An arginine projecting from the end of a helix marked the binding site on the target, an FHA domain-containing protein from Salipaludibacillus. Around it lay a largely helical surface rich in further arginines and lysines. The binder was an antibody Fv.

Target sequence: MGLDMYLIKKDLVEPDQISNEHVVLYWRKANQIHHWFVTNIQEGVDECGMFEVTFQDLTKLYHCCRSVLRQNERAPYLLPTKEGFFFGSTEYDQYFFYEIKRTKVELRNLLATFDFNKEKLYYTSWW

Starting design: VH: EVQLVESGGGLVQPGGSLRLSCAASGFDFSDSPMSWVRQAPGKGLEWVATIDLDDSEKYYLDSVKGRFTISRDSSKNTLYLQMNSLRAEDTAVYYCAPDGIKGLDYWGQGTLVTVSS VL: DIQMTQSPSSLSASVGDRVTITCKASQNVDAELAWYQQKPGKAPKTLIYLGKYLETGVPSRFSGSGSGTDFTLTISSLQPEDFATYFCLQYYDYPLTFGQGTKVEIK

The predicted pose of the binder on its target:
Amino acid sequence: MGLDMYLIKKDLVEPDQISNEHVVLYWRKANQIHHWFVTNIQEGVDECGMFEVTFQDLTKLYHCCRSVLRQNERAPYLLPTKEGFFFGSTEYDQYFFYEIKRTKVELRNLLATFDFNKEKLYYTSWW
Amino acid sequence: EVQLVESGGGLVQPGGSLRLSCAASGFDFSDSPMSWVRQAPGKGLEWVATIDLDDSEKYYLDSVKGRFTISRDSSKNTLYLQMNSLRAEDTAVYYCAPDGIKGLDYWGQGTLVTVSS
Amino acid sequence: DIQMTQSPSSLSASVGDRVTITCKASQNVDAELAWYQQKPGKAPKTLIYLGKYLETGVPSRFSGSGSGTDFTLTISSLQPEDFATYFCLQYYDYPLTFGQGTKVEIK
């Protein structure tokens, strides 16, 4: 039980229809990353929908992660934590920054290799 | 296609000031960090300054800190470098570039700043 | 600050030669290293980003390898248009820092 978060390359009606072959990235309880998607992609509505993300969108998230890692004191301003039922810790601690580092690396590889002209990516969450 | 055109260079005496401009197009200017890089004649490349995502975060090479100010006007897709208290060692070609996943991926043709008596 | 040490500072080579240029970072830069080619009077041109990916339009004779602190640019068979100066850049952390450059000259 808790916040599960996905970037997927298939349009799904319900999040419980997600299969491993469609998952490009996965997070568990990365509430600061979820908050970024809610704010920047979902227009502030925290719901378990399917929301298209572009190369430009993910590039913005990559920049936020990189900026936070370069100057950790910027974390509450660029990637603020978000409270929610089983969303995980909201502390700006070693686990917060570990997740930001992992996200940066994963996005870097995704942005370098994924063909956004042939396929689309969607953000979805389950909580 | 990405286009970057630097301008505002010229000859100036030590202690003088210049303002460089970089006109940008072909990418999301307001959502990209932007950098200035310089190259003294016959020398290597040196990063000068970066303006980050929300314009509130600015970073400078130590030797220009307090003398140079990076800024931008997103309504005009233009990056600026205000250079004050210029010194002979600031003589260089100045390039602008977006700072992204590919590093400094696209460069303008540069604008020459010469600081000489 | 992260220092980039580029080797060699210059080299002479003939058309068809295999050329290897290295950059060593004083600290881990992960994979956030780019390689540039610069011809006289021109702006630098991106060859390689993230240590290994070839920029669009760059010939396949160019390749990049390495991660962490040790990075290599290789030209498998040098062509006349490849005589230029090459730079590495770490873009992992501020200040962004370049290697001092490697001038590749005709023998």

All structures and outcomes were computed by structure prediction, and none was confirmed experimentally. Residues were numbered sequentially along each chain, without an antibody numbering scheme. Each trial was built on and compared with the current lead, initially the starting design.

## Trial 1: light-chain Tyr92

After mutation of light-chain tyrosine 92 to arginine, the binder was predicted to hold the target about as tightly as the current lead did. Both residues hydrogen-bonded to target Arg70 through the backbone, which probably explained the tolerance for such different side chains. The mutation was not kept.

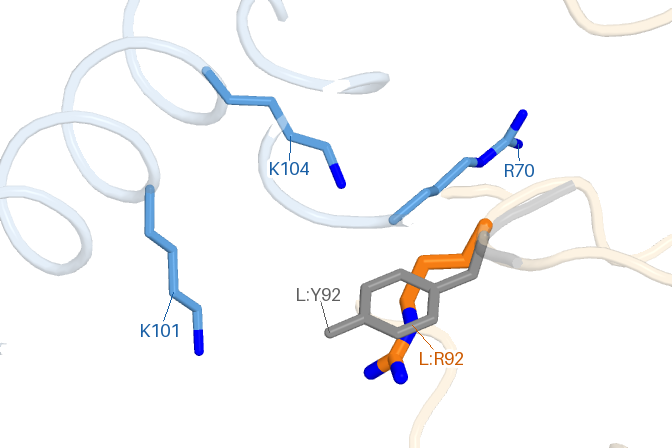
Light-chain tyrosine 92 (gray) to arginine (orange), with target Arg70, Lys101 and Lys104 in blue. The close-ups each come from a single predicted structure, whose polar contacts are dashed; only those that persist from model to model count as bonds in the text.

## Trial 2: light-chain Glu32

With light-chain glutamate 32 changed to valine, predicted binding deteriorated sharply relative to the current lead. The glutamate had formed salt bridges with target Lys104 and Arg108 and a hydrogen bond to target Tyr62. Valine, short and nonpolar, could supply none of these, and the variant could not be placed reliably on the target.

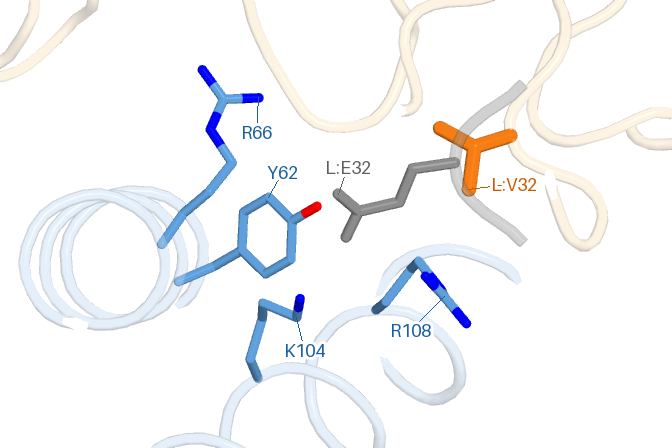
Light-chain glutamate 32 to valine, with target Tyr62, Arg66, Lys104 and Arg108.

## Trial 3: light-chain Glu32

Mutating light-chain glutamate 32 to histidine would, by prediction, severely compromise binding. Again no dependable pose emerged. Histidine offered hydrogen bonding but no negative charge, suggesting that polarity alone was insufficient beside target Lys104 and Arg108. The glutamate stayed.

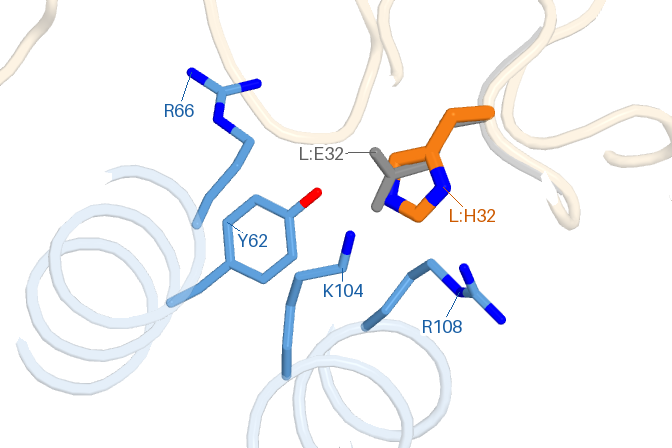
Light-chain glutamate 32 to histidine, laid onto the earlier design's pose, with target Tyr62, Arg66, Lys104 and Arg108.

## Trial 4: light-chain Tyr92

For the light-chain tyrosine 92 to phenylalanine variant, the modelled interface bound much as before. The backbone hydrogen bond to target Arg70 persisted, and the tyrosine hydroxyl appeared dispensable. The current lead was unchanged.

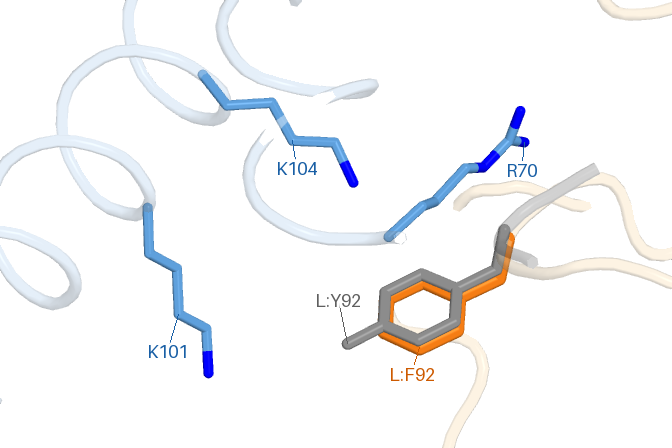
Light-chain tyrosine 92 to phenylalanine, with target Arg70, Lys101 and Lys104.

## Trial 5: light-chain Tyr91

Mutation of light-chain tyrosine 91 to phenylalanine was expected to raise affinity, and the variant became the current lead. Removing the hydroxyl preserved this residue's backbone hydrogen bond to target Arg70. Elsewhere, heavy-chain Asp54 lost its salt bridge with target Arg74, and light-chain Tyr53 no longer rested against target Thr113. These contacts did not explain the gain.

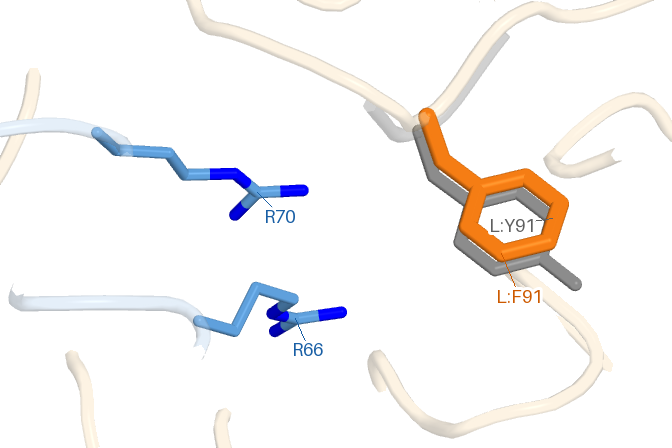
Light-chain tyrosine 91 to phenylalanine, with target Arg66 and Arg70.

## Trial 6: heavy-chain Asp52

Changing heavy-chain aspartate 52 to lysine gave a large loss of predicted affinity. The aspartate had hydrogen-bonded to target Ser67, whereas lysine brought a positive charge close to target Arg66. Among other shifts, that arginine exchanged its salt bridge with heavy-chain Asp99 for one with light-chain Glu32. Charge repulsion probably disturbed the interface, and the mutation was discarded.

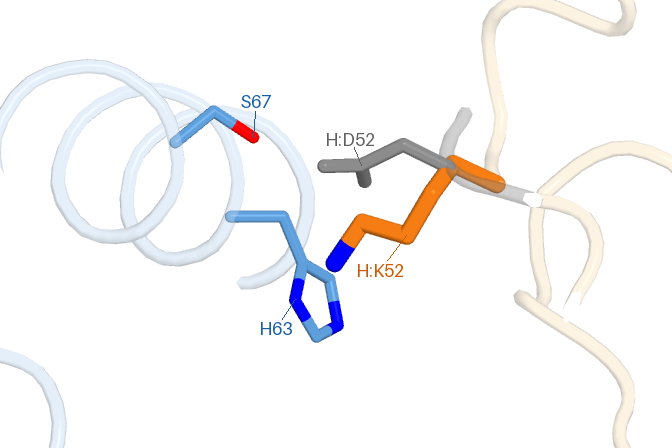
Heavy-chain aspartate 52 to lysine, with target His63 and Ser67.

## Trial 7: light-chain Ala31

After mutation of light-chain alanine 31 to glutamate, the modelled binder held on about as tightly as the current lead. Alanine had only grazed target Arg108, and glutamate formed a salt bridge with it. However, light-chain Asp30 switched from that arginine to target Lys101, so the new acid may simply have taken over its neighbour's role. It was not carried forward.

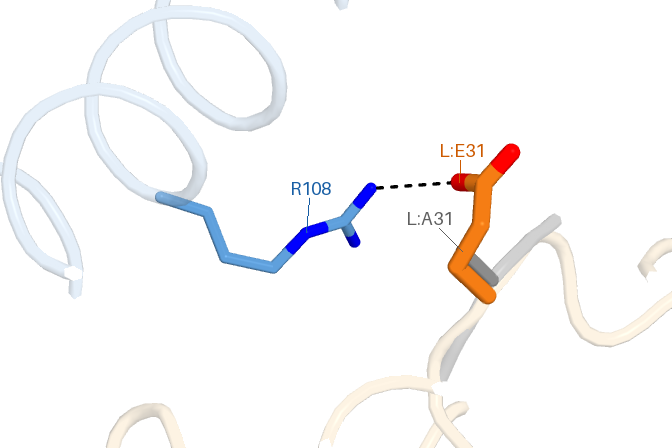
Light-chain alanine 31 to glutamate, with target Arg108.

## Trial 8: heavy-chain Ile101, light-chain Ala31 and Leu50

With heavy-chain isoleucine 101 changed to serine, light-chain alanine 31 to asparagine and light-chain leucine 50 to aspartate, predicted binding deteriorated greatly. The isoleucine had packed against target Tyr62 and Leu111, and the leucine against target Arg108, which the alanine scarcely reached. The variant had no reliable pose and was dropped. Loss of nonpolar packing was a plausible cause, although no single mutation could be blamed.

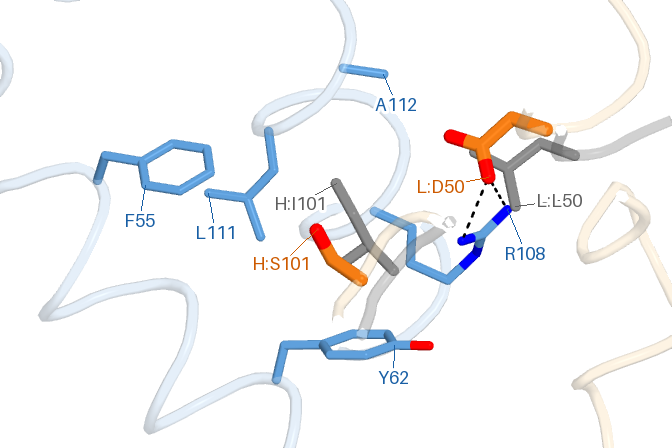
Heavy-chain isoleucine 101 to serine and light-chain leucine 50 to aspartate, with target Phe55, Tyr62, Arg108, Leu111 and Ala112.

## Trial 9: heavy-chain Ile101

Mutating heavy-chain isoleucine 101 to leucine would, by prediction, leave binding essentially untouched. Leucine kept the contacts with target Tyr62 and Leu111 and also reached Arg108, consistent with a patch that accepted either hydrophobic shape. New salt bridges from heavy-chain Asp54 and Asp99 to target Arg74 and Arg70, respectively, brought no evident benefit, and the current lead stood.

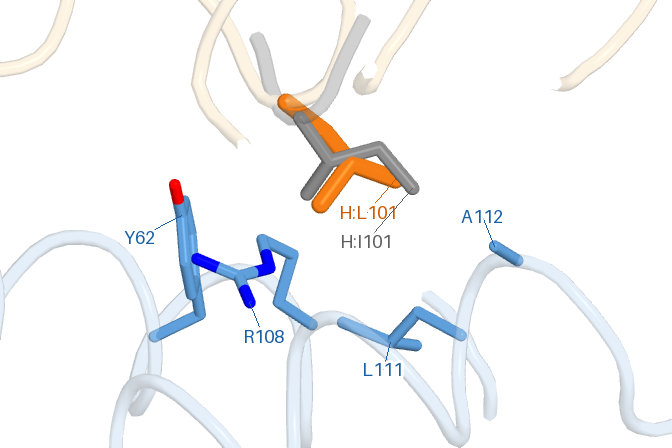
Heavy-chain isoleucine 101 to leucine, with target Tyr62, Arg108, Leu111 and Ala112.

## Trial 10: heavy-chain Asp31, light-chain Glu32 and Tyr92

For the variant combining heavy-chain aspartate 31 to serine, light-chain glutamate 32 to methionine and light-chain tyrosine 92 to leucine, computed binding was far worse. No trustworthy pose was obtained, and the set was rejected. The aspartate had paired with target Lys60 and the glutamate with target Lys104 and Arg108, while the tyrosine had made a backbone hydrogen bond to target Arg70. Trials 2 and 3 suggested that losing the glutamate could have sufficed, but the effects were not separated.

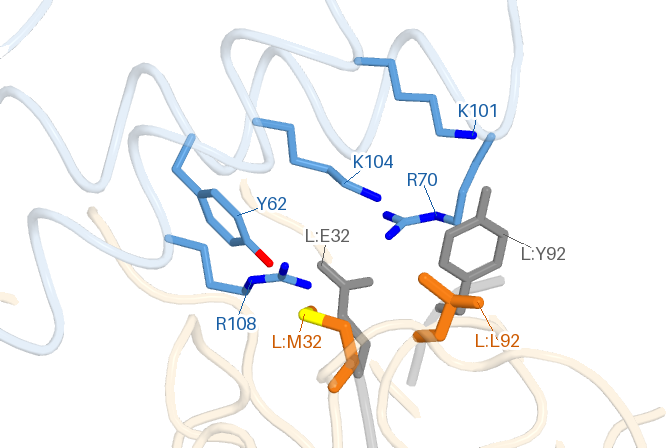
Light-chain glutamate 32 to methionine and tyrosine 92 to leucine, with target Tyr62, Arg70, Lys101, Lys104 and Arg108.

## Trial 11: light-chain Asp30

Mutation of light-chain aspartate 30 to tryptophan was expected to lower affinity substantially. It removed a salt-bridge partner of target Arg108 and left the binder's placement uncertain. The lost charge, the bulky indole ring or both may have been responsible. The aspartate was retained.

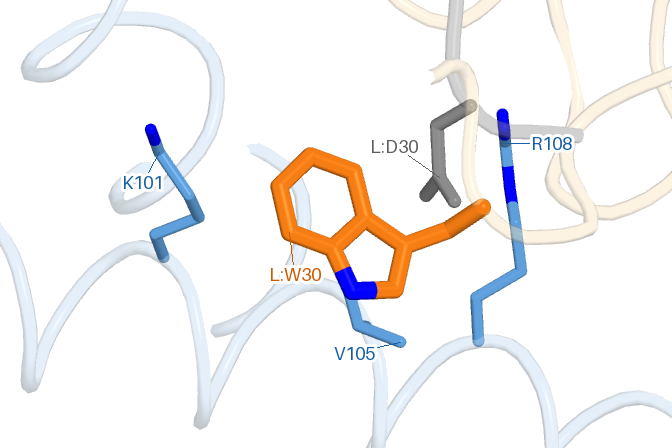
Light-chain aspartate 30 to tryptophan, with target Lys101, Val105 and Arg108.

## Trial 12: light-chain Asp93

Changing light-chain aspartate 93 to glycine gave a gain in predicted affinity, and the mutation joined light-chain Phe91 in the current lead. Neither aspartate nor glycine did more than brush target Arg70. That arginine gained a salt bridge with heavy-chain Asp99 and lost its backbone hydrogen bond with light-chain Tyr92, while heavy-chain Ile101 settled against target Arg108. Glycine may have let the loop adjust, but similar new contacts had not helped in trial 9, so the cause remained unclear.

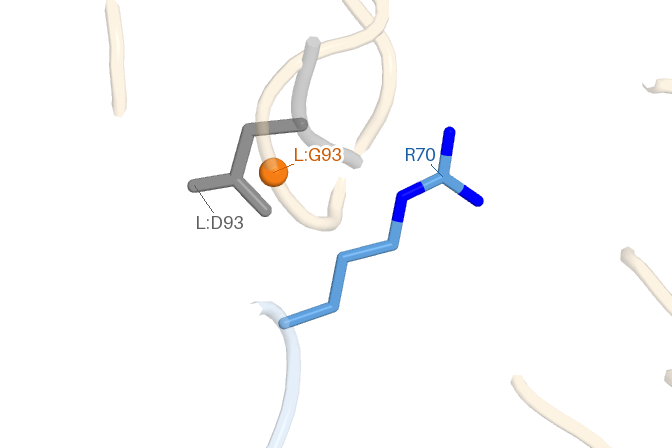
Light-chain aspartate 93 to glycine, with target Arg70.

## Trial 13: light-chain Glu55, Tyr92 and Tyr94

After the light-chain mutations glutamate 55 to glutamine, tyrosine 92 to aspartate and tyrosine 94 to leucine, the binder was predicted to hold on about as tightly as the current lead. Light-chain position 55 made no consistent target contact in either form. The new aspartate turned a marginal contact with target Lys104 into a salt bridge, while the leucine still lay against target Arg70 but lacked the tyrosine's hydrogen bond. These effects may have cancelled, and none of the mutations was kept.

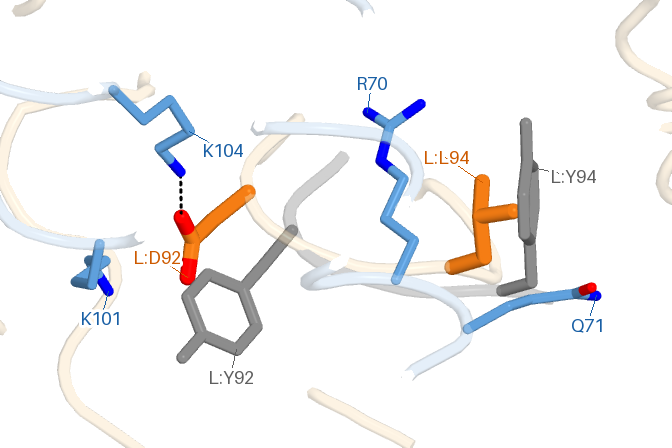
Light-chain tyrosine 92 to aspartate and tyrosine 94 to leucine, with target Arg70, Gln71, Lys101 and Lys104.

## Trial 14: heavy-chain Asp52 and Tyr59, light-chain Gly93

With heavy-chain aspartate 52 changed to glutamate, heavy-chain tyrosine 59 to phenylalanine and light-chain glycine 93 to serine, predicted binding deteriorated, and the current lead stood. The longer acid traded a hydrogen bond to target Ser67 for salt bridges with target Arg66 and Arg70, and heavy-chain Gly100 lost its backbone hydrogen bond to target Arg66. Phenylalanine preserved the packing against target Gln71, and serine, like glycine, hardly met target Arg70. Lost hydrogen bonds or reduced loop flexibility may have outweighed the added charge pairs.

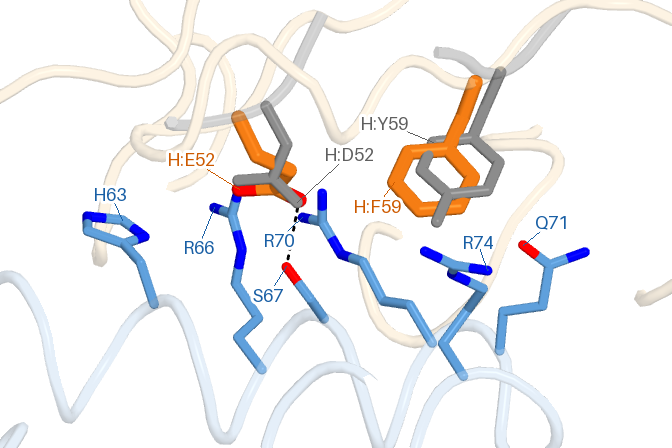
Heavy-chain aspartate 52 to glutamate and tyrosine 59 to phenylalanine, with target His63, Arg66, Ser67, Arg70, Gln71 and Arg74.

## Trial 15: heavy-chain Asp99, light-chain Leu50 and Tyr94

Mutating heavy-chain aspartate 99 to glutamate, light-chain leucine 50 to isoleucine and light-chain tyrosine 94 to phenylalanine would, by prediction, leave binding about the same. Glutamate kept the salt bridges with target Arg66 and Arg70, though not the backbone hydrogen bond to the former. Isoleucine still lay against target Arg108, and phenylalanine against target Arg70 without the hydroxyl's hydrogen bond. Conserved charge and packing probably accounted for the result, and the set was not adopted.

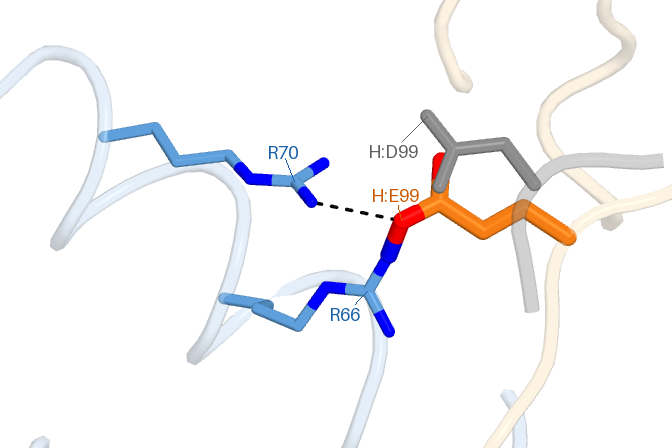
Heavy-chain aspartate 99 to glutamate, with target Arg66 and Arg70.

## Trial 16: heavy-chain Tyr59 and Ile101, light-chain Tyr92

For the variant combining heavy-chain tyrosine 59 to glycine, heavy-chain isoleucine 101 to phenylalanine and light-chain tyrosine 92 to glutamate, the modelled interface bound better, and all were adopted. Phenylalanine kept the contacts with target Tyr62 and Leu111, left Arg108 and reached Phe55 and Ala112. Glutamate formed salt bridges with target Lys101 and Lys104, which tyrosine had only skimmed. Glycine gave up the packing against target Gln71, and target Arg70 lost its salt bridge with heavy-chain Asp99 and its hydrogen bond with light-chain Tyr94. Broader hydrophobic coverage and the new charge pairs plausibly outweighed these losses, but no mutation was tested alone.

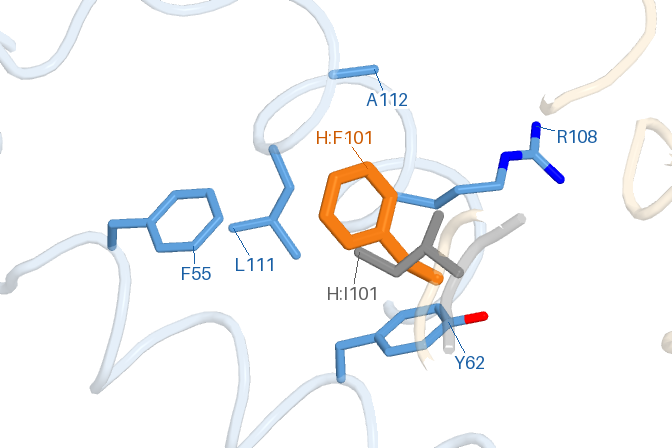
Heavy-chain isoleucine 101 to phenylalanine, with target Phe55, Tyr62, Arg108, Leu111 and Ala112.

## Final design and target preferences

The trial 16 variant was the best overall, with a confidently modelled interface and far better predicted binding than the starting design. It carried heavy-chain Gly59 and Phe101 and light-chain Phe91, Glu92 and Gly93.

Final design: VH: EVQLVESGGGLVQPGGSLRLSCAASGFDFSDSPMSWVRQAPGKGLEWVATIDLDDSEKGYLDSVKGRFTISRDSSKNTLYLQMNSLRAEDTAVYYCAPDGFKGLDYWGQGTLVTVSS VL: DIQMTQSPSSLSASVGDRVTITCKASQNVDAELAWYQQKPGKAPKTLIYLGKYLETGVPSRFSGSGSGTDFTLTISSLQPEDFATYFCLQFEGYPLTFGQGTKVEIK

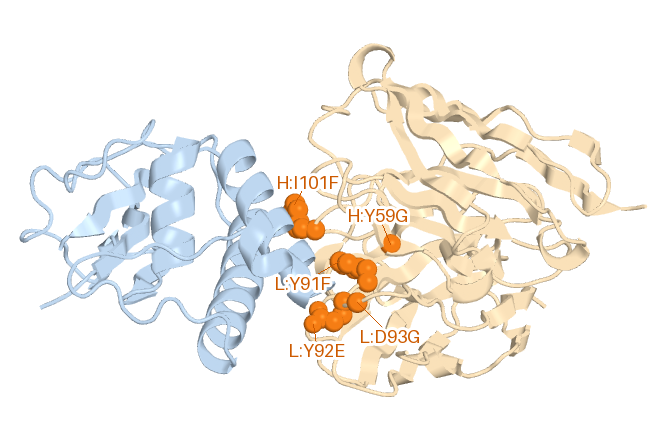
The final complex, with the target pale blue, the binder pale orange and side chains that differ from the start as orange spheres.

The predictions favored well-placed acids against this basic surface, most clearly light-chain Glu32 beside target Lys104 and Arg108. Heavy-chain Asp52 and Asp99 engaged target Arg66, and heavy-chain Asp31 and Glu57 paired with target Lys60 and Arg74, respectively. Light-chain position 92 was tolerant, although glutamate there reached both nearby target lysines. The predictions also favored a sizeable hydrophobic residue at heavy-chain position 101, against target Tyr62 and Leu111, along with light-chain Phe91 and Gly93 near target Arg70.

They disfavored removing the acid at light-chain position 32, tryptophan at light-chain position 30 and a positive charge at heavy-chain position 52. A combination that made heavy-chain position 101 and light-chain position 50 polar also fared poorly. Extra salt bridges did not reliably improve predicted binding, so the favored course was to preserve the central acids and keep the target's hydrophobic patch covered.